User: What is the target, and where does the binder sit?

The target sequence is: MSKLSLDRILQSQGFGTRKYCRALIEDGDVSIGGEVQDNYKATIETERLVLEVFGEEWVYREHLYIALYKPSDYECSRKPSHHPGVLTLLPEQFTWREVQPVGRLDHDTTGMLLMSDDGPFIHAQSSPKRHVPKVYQATTAEPVTEELVAQLLAGVQLHDEPAPLAAVTCIKRGDNQLEIVLEQGKYHQVKRMLAAAGNHCTALHRSAIGQLELSSLGLQEGEWCYLTPEQLALLTPT

The starting binder is: MPRYRVRVRIKDGEVTILLFDLETGELRRRTYPYDEEFIREHRGFVDSYAYMLRYGDSTPLVKYLRENLFR

Structure prediction before any mutation:
Amino acid sequence: MSKLSLDRILQSQGFGTRKYCRALIEDGDVSIGGEVQDNYKATIETERLVLEVFGEEWVYREHLYIALYKPSDYECSRKPSHHPGVLTLLPEQFTWREVQPVGRLDHDTTGMLLMSDDGPFIHAQSSPKRHVPKVYQATTAEPVTEELVAQLLAGVQLHDEPAPLAAVTCIKRGDNQLEIVLEQGKYHQVKRMLAAAGNHCTALHRSAIGQLELSSLGLQEGEWCYLTPEQLALLTPT
Amino acid sequence: MPRYRVRVRIKDGEVTILLFDLETGELRRRTYPYDEEFIREHRGFVDSYAYMLRYGDSTPLVKYLRENLFR
Repeated sequence: MSKLSLDRILQSQGFGTRKYCRALIEDGDVSIGGEVQDNYKATIETERLVLEVFGEEWVYREHLYIALYKPSDYECSRKPSHHPGVLTLLPEQFTWREVQPVGRLDHDTTGMLLMSDDGPFIHAQSSPKRHVPKVYQATTAEPVTEELVAQLLAGVQLHDEPAPLAAVTCIKRGDNQLEIVLEQGKYHQVKRMLAAAGNHCTALHRSAIGQLELSSLGLQEGEWCYLTPEQLALLTPT
Repeated sequence: MPRYRVRVRIKDGEVTILLFDLETGELRRRTYPYDEEFIREHRGFVDSYAYMLRYGDSTPLVKYLRENLFR
């Protein structure tokens, strides 16, 4: 159980600098249980704390763990160049908390993007030593053949890699549809593997990470949700 | 390092705008009817707010606010 001053609480939740948070509190823009809080020094219990800030309800969270159904033409970069950043789909508090992707997706790739401000979690989920499977649905320019599937399972050599990379599983799902599971997250890996095998990826969708299925989250493109402890447990291999 | 921070709430036929000056520490608040007349008169607000929502860049909105609604 933890107690913090109200200005530190707001700052920790991503509402801005301490100076801005103090100004919000003194302006009467922060309430708890329907009661305006105008003393930024007030020490408040953070366990199960619910705030109303500038007319919006906000549940206190020490760390953020979220899933976003990333649409096409959004960049994972905090400084996007040609497309809007994924952070524009999220509450602005997430930018101020320095929420970042856990394993990036290309701008034209859709599907499950995890995001967090918990450094140890991000590191663990991104580490190839953890062997976290990622499930992709790929659309191919040329038909999916038995030979293509066999090549991807046996391993393909990529330009900058010391050894061939092999899919954990690879299943034809339609004439030009392929499901591929990888335990690495190399730069453009699915696209480059398909190219090395003599095909071309025309659309890519990440449908699952670990045992967590995007379809289980009830999200449409551009929507996001907090992950429950049960859902977070599905991200760990074992 | 933006000098200004802006927050906007549109609810119950009103728009409430907070403009915070990070250098002086001043927080200013303005409320307007959010109706057809406001939207016509202040298309610059509507467009720059939409730009901020899409790109996360409040610069055009802050400029419009300082020159028109917070003048």

Expert: The target is ribosomal small subunit pseudouridine synthase A. The site includes a helical surface bearing K19, Y20, A23 and D27, along with loop residues such as D29, F54 and P84. The 71-residue minibinder meets it with three strands, a loop and its second helix. All structures and outcomes here are computed predictions, presumably reasonable guesses rather than measurements.

User: How does the binder variant T16I/R29N do?

Expert: It ranks far worse than the start. Binder T16, on strand 2, lies against target F54, while binder R29, on strand 3, forms salt bridges with target D27 and D29. The variant cannot be placed reliably. Short, neutral asparagine would give up the charge pairing, but either mutation could be responsible.

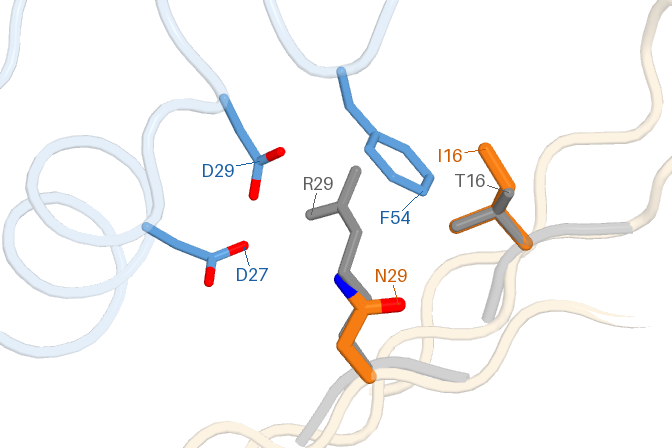
T16I/R29N is laid onto the earlier pose near target D27, D29 and F54, with old side chains gray, new ones orange and target residues blue. Here and below, any dashes link polar atoms that lie close in one sampled model; the text goes by what most predictions agree on, which may be fewer bonds.

User: What about L27H?

Expert: That ranks worse than the start. The binder's leucine, on strand 3, rests against target A23 and D27, and with histidine the binding arrangement is uncertain. A polar ring may suit the small, nonpolar alanine less well.

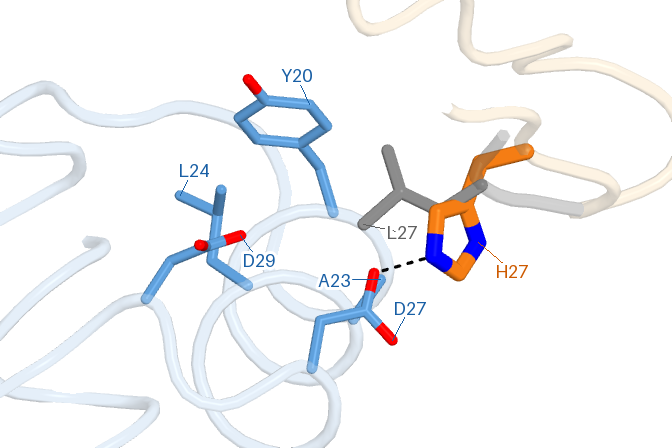
L27H is shown with target Y20, A23, L24, D27 and D29.

User: And F20E?

Expert: This variant ranks far worse, so the start remains the running best. Binder F20, on strand 2, covers target K19, Y20 and A23, whereas glutamate yields no dependable pose. Despite the nearby lysine, a charged group is probably a poor substitute for a ring covering nonpolar surface.

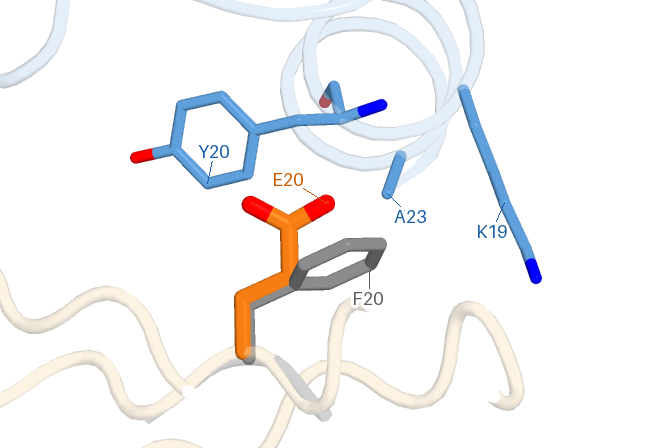
F20E is overlaid on the earlier pose beside target K19, Y20 and A23.

User: What happens with E23K/L53A?

Expert: The ranking is essentially unchanged, and neither mutation is kept. Binder loop residue 23 goes from grazing target K19 to making a backbone hydrogen bond with it. Binder position 53, in helix 2, only brushes target T88 before and after. Both side chains seem peripheral.

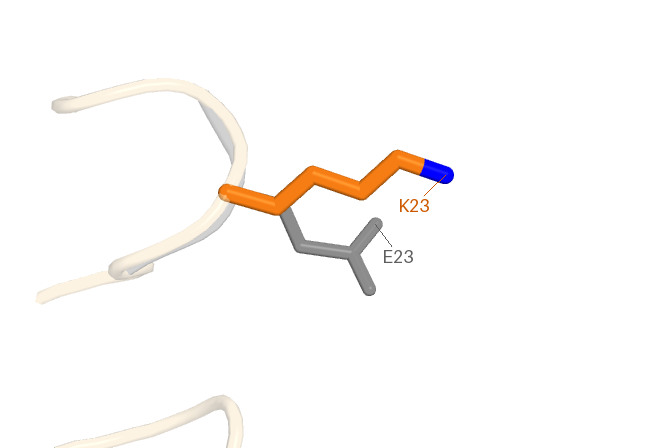
E23K appears with no target residue close enough to draw.

User: How does L22Q compare?

Expert: It ranks far better and becomes the running best. This binder loop position retains its backbone hydrogen bond to target K19. Elsewhere, binder R7 gains a salt bridge with target E92, and binder R54 meets target P84. Polar glutamine may let the binder settle differently, though the local contacts do not explain so large a gain.

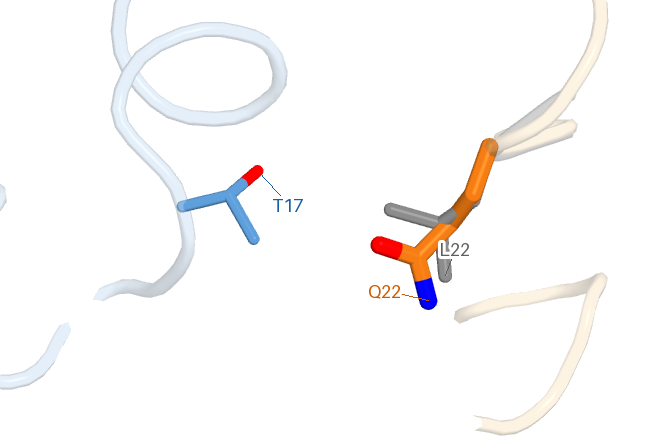
L22Q is shown beside target T17.

User: With Q22 in place, what does F20Y do?

Expert: It ranks about level with the running best, and F20 stays. The new tyrosine still touches target Y20 and A23 but leaves target K19, which also loses its hydrogen bond with the backbone of binder Q22. Retaining an aromatic ring may be enough here.

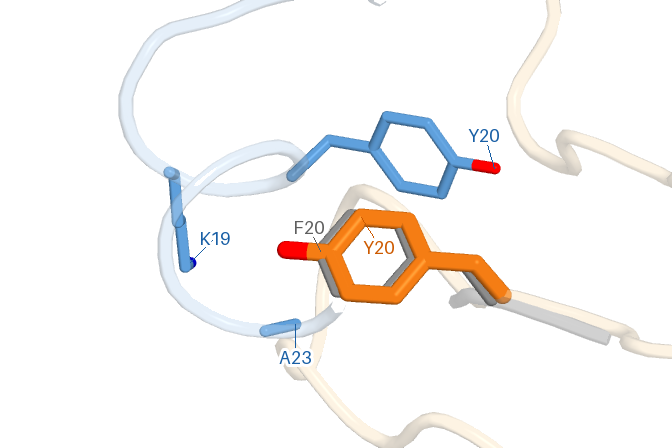
Binder F20Y is drawn with target K19, Y20 and A23.

User: What about R9H/L27Y?

Expert: The pair ranks far worse and is dropped. In the running best, binder R9 on strand 1 leans on target F54, and binder L27 on target A23 and D27. The variant has no trustworthy placement. Histidine lacks arginine's reach and tyrosine may crowd the target helix, but their effects cannot be separated.

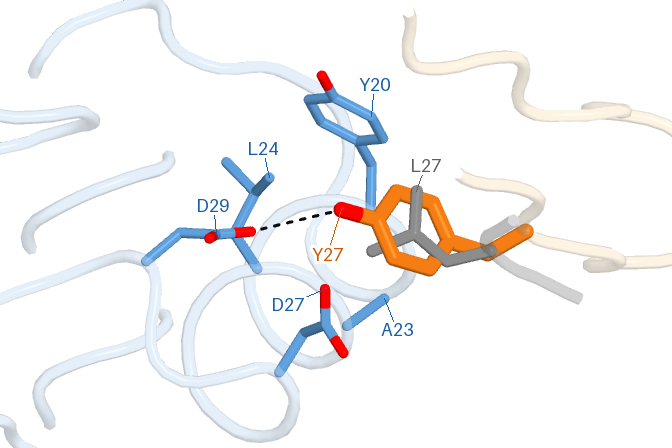
L27Y appears with target Y20, A23, L24, D27 and D29.

User: And R5V/V8E, both on strand 1?

Expert: They leave the ranking about where it is and are not carried forward. Binder R5 hydrogen-bonds to the backbone of target F15, touches target Y20 and W96, and pairs with target E92. Valine retains only the Y20 contact, while binder position 8 skims target F54 either way. New hydrogen bonds, from binder R9 to the target F54 backbone and from binder Q22 to target T17, may offset the losses.

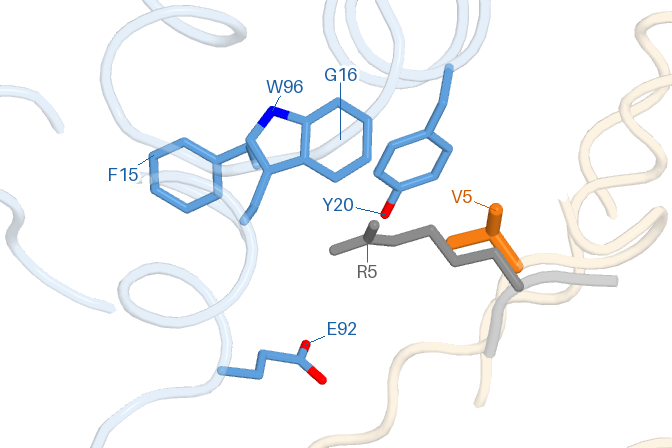
R5V is shown with target F15, G16, Y20, E92 and W96.

User: How does R5T fare?

Expert: It ranks better, so T5 joins Q22 in the running best. Threonine also keeps only the contact with target Y20. Meanwhile binder M1 and Q22 settle against target T17, and Q22 hydrogen-bonds to it. A smaller side chain may let this edge of the binder fit more closely, even without arginine's salt bridge.

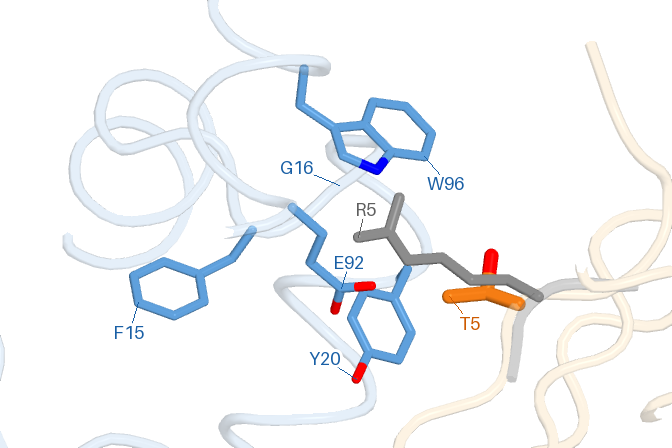
R5T is drawn near target F15, G16, Y20, E92 and W96.

User: What if that threonine becomes valine, T5V?

Expert: The variant ranks worse, and T5 stays. Both residues touch target Y20, but with valine, binder Q22 no longer nestles against target T17. Since valine and threonine are similar in shape, the hydroxyl seems to matter as well as small size.

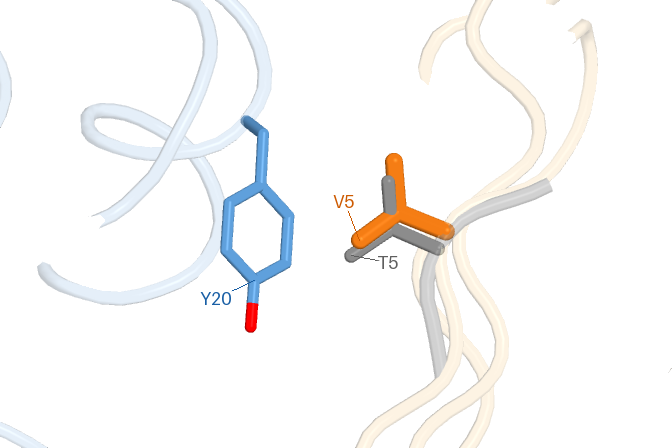
T5V appears beside target Y20.

User: What does R9Y do?

Expert: It ranks far worse than the running best. Tyrosine preserves the contact with target F54, hydrogen-bonds to its backbone and reaches target E56, but binder T16 loses touch with F54. The ring may disturb the fit, and arginine's charge may be missed near an acidic residue. Added contacts need not mean a better design.

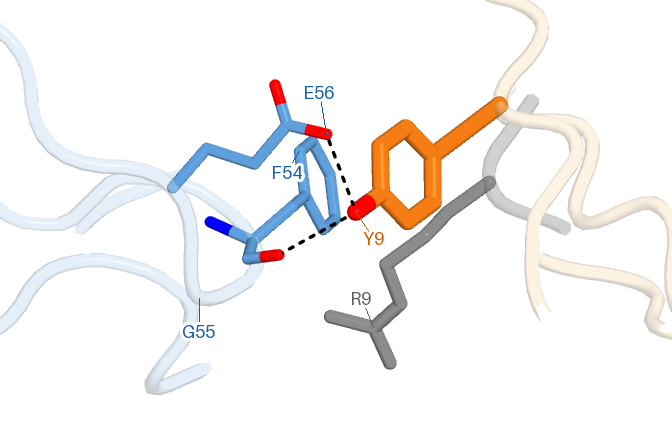
R9Y is shown with target F54, G55 and E56.

User: And R9E/F20Y?

Expert: This ranks far worse too. Binder E9 still meets target F54, and the binder's new tyrosine covers target K19, Y20 and A23 as phenylalanine does, so the contacts offer no explanation. Because F20Y alone is neutral in an earlier background, suspicion falls on the charge reversal near target E56.

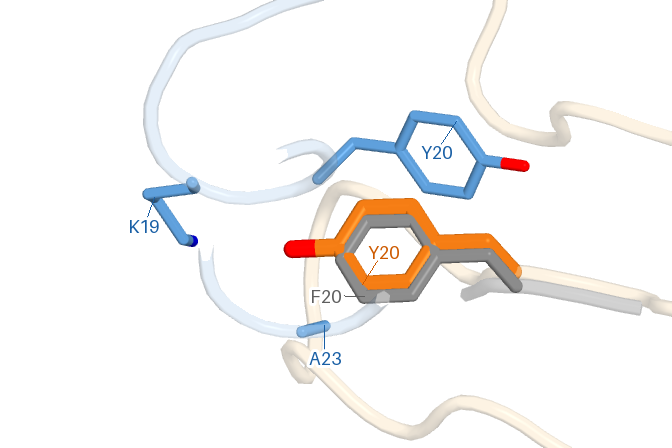
Binder F20Y appears against target K19, Y20 and A23.

User: How about L27I?

Expert: It ranks far worse, so leucine stays. Isoleucine maintains contact with target A23 but trades target D27 for L24. The two side chains are equally large and both nonpolar, which suggests that shape matters: branching nearer the backbone may fit this helix poorly.

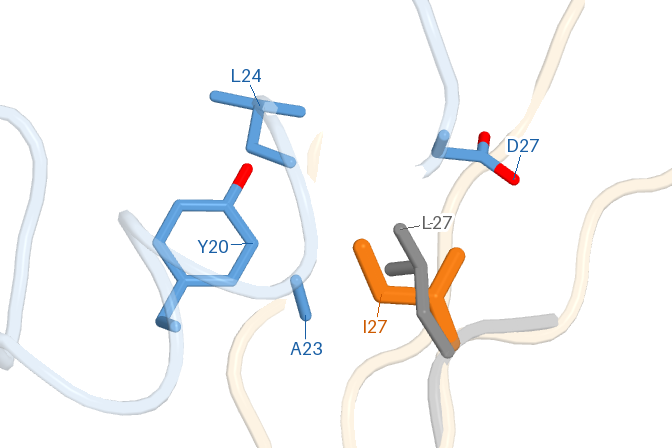
L27I is drawn with target Y20, A23, L24 and D27.

User: What comes of E23F/R29K?

Expert: The ranking holds steady, and the pair is not adopted. Binder position 23 stays at the fringe of target K19, and binder K29 preserves the salt bridges with target D27 and D29. A backbone hydrogen bond from binder R54 to target T88 disappears. Either positive side chain appears to serve this acidic patch.

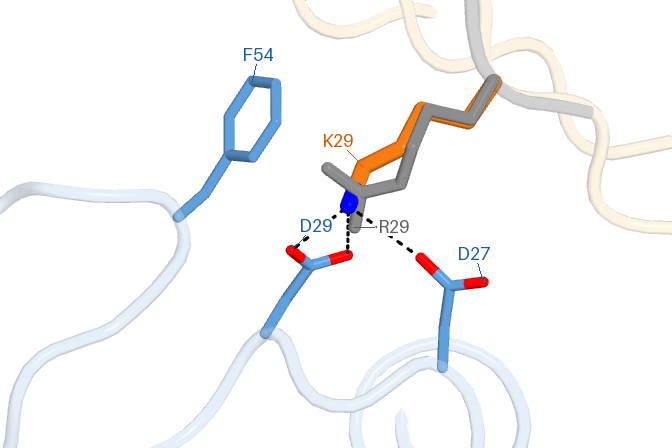
R29K is shown with target D27, D29 and F54.

User: And Q22E/Y55W?

Expert: Together they rank better and enter the running best. Like glutamine, binder E22 touches and hydrogen-bonds to target T17, and keeps its backbone bond to target K19. On helix 2, binder W55 extends tyrosine's contact with target P84 to H83, while binder R54 loses its backbone bond to target T88. The broader ring or the negative charge near K19 could help, but this variant isolates neither.

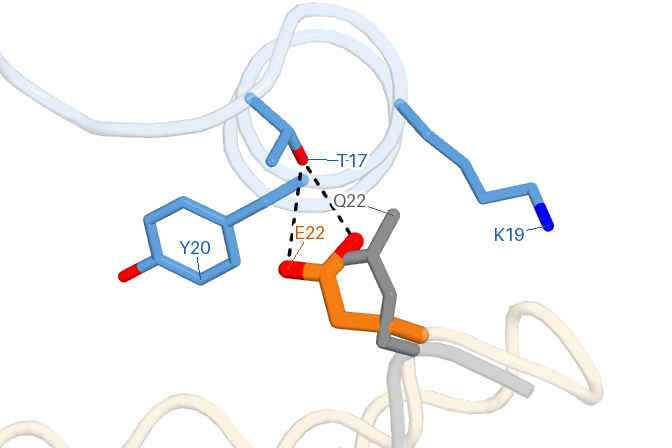
Q22E appears with target T17, K19 and Y20.

User: From there, how does E22Q/R29K rank?

Expert: About the same, leaving the running best unchanged. Binder position 22 keeps its contacts with target T17 and K19, and binder K29 still pairs with target D27 and D29. Binder R9 gains a hydrogen bond to the target F54 backbone. This hints that W55 matters more than E22 in the preceding gain, though R29K clouds the comparison.

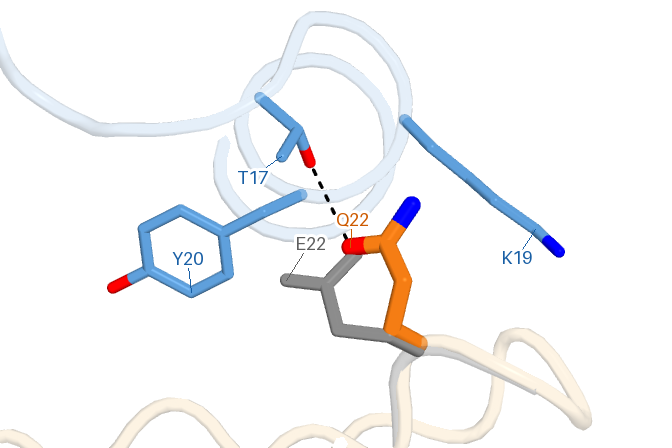
E22Q is drawn beside target T17, K19 and Y20.

User: What about F20W?

Expert: It roughly ties with the running best and is not kept. Tryptophan covers target K19, Y20 and A23 just as phenylalanine does, so the larger ring seems to be tolerated without adding anything.

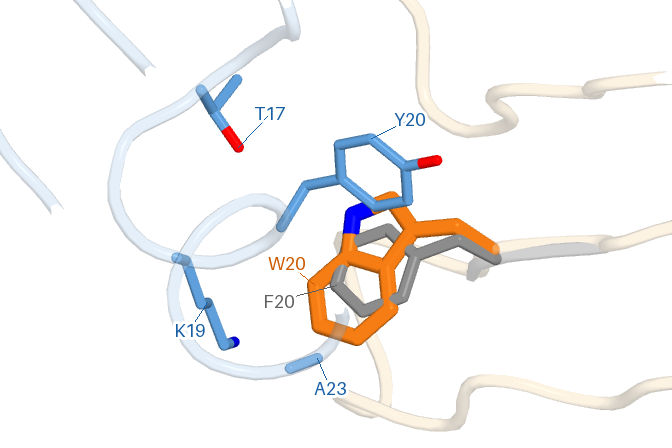
F20W is shown with target T17, K19, Y20 and A23.

User: Which design is best overall?

Expert: The one carrying R5T/L22E/Y55W relative to the start. It ranks far better than the start, and its interface is confidently predicted.

Its sequence is: MPRYTVRVRIKDGEVTILLFDEETGELRRRTYPYDEEFIREHRGFVDSYAYMLRWGDSTPLVKYLRENLFR

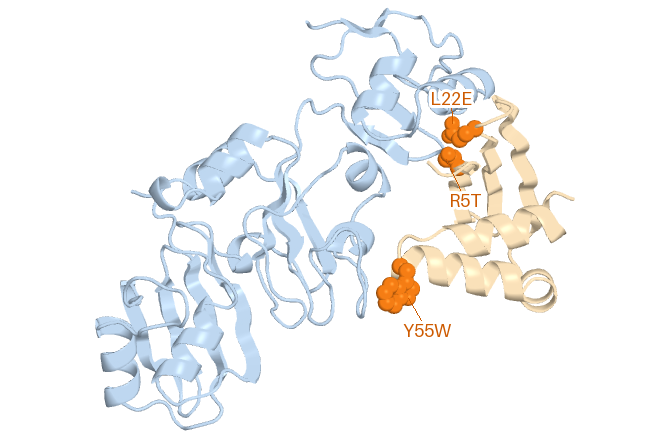
The whole final complex has the target in pale blue and the binder in pale orange, with side chains that differ from the start as orange spheres.

User: So what does this target want from a binder?

Expert: Along the target helix, the predictions favor an aromatic ring at binder position 20, leucine at 27, and arginine or lysine at 29 facing target D27 and D29. Binder R7, R9, T16 and L18 gather around target F54. At the edges, they favor threonine at binder position 5 against target Y20, glutamine or glutamate at 22 beside target T17, and probably tryptophan at 55 over target H83 and P84, alongside binder R54.

In the binder, they disfavor glutamate at 20, histidine or isoleucine at 27, leucine at 22 and tyrosine at 9. Other replacements of R9, and the mutations T16I, L27Y and R29N, also look risky for predicted binding, although that evidence comes only from paired mutations.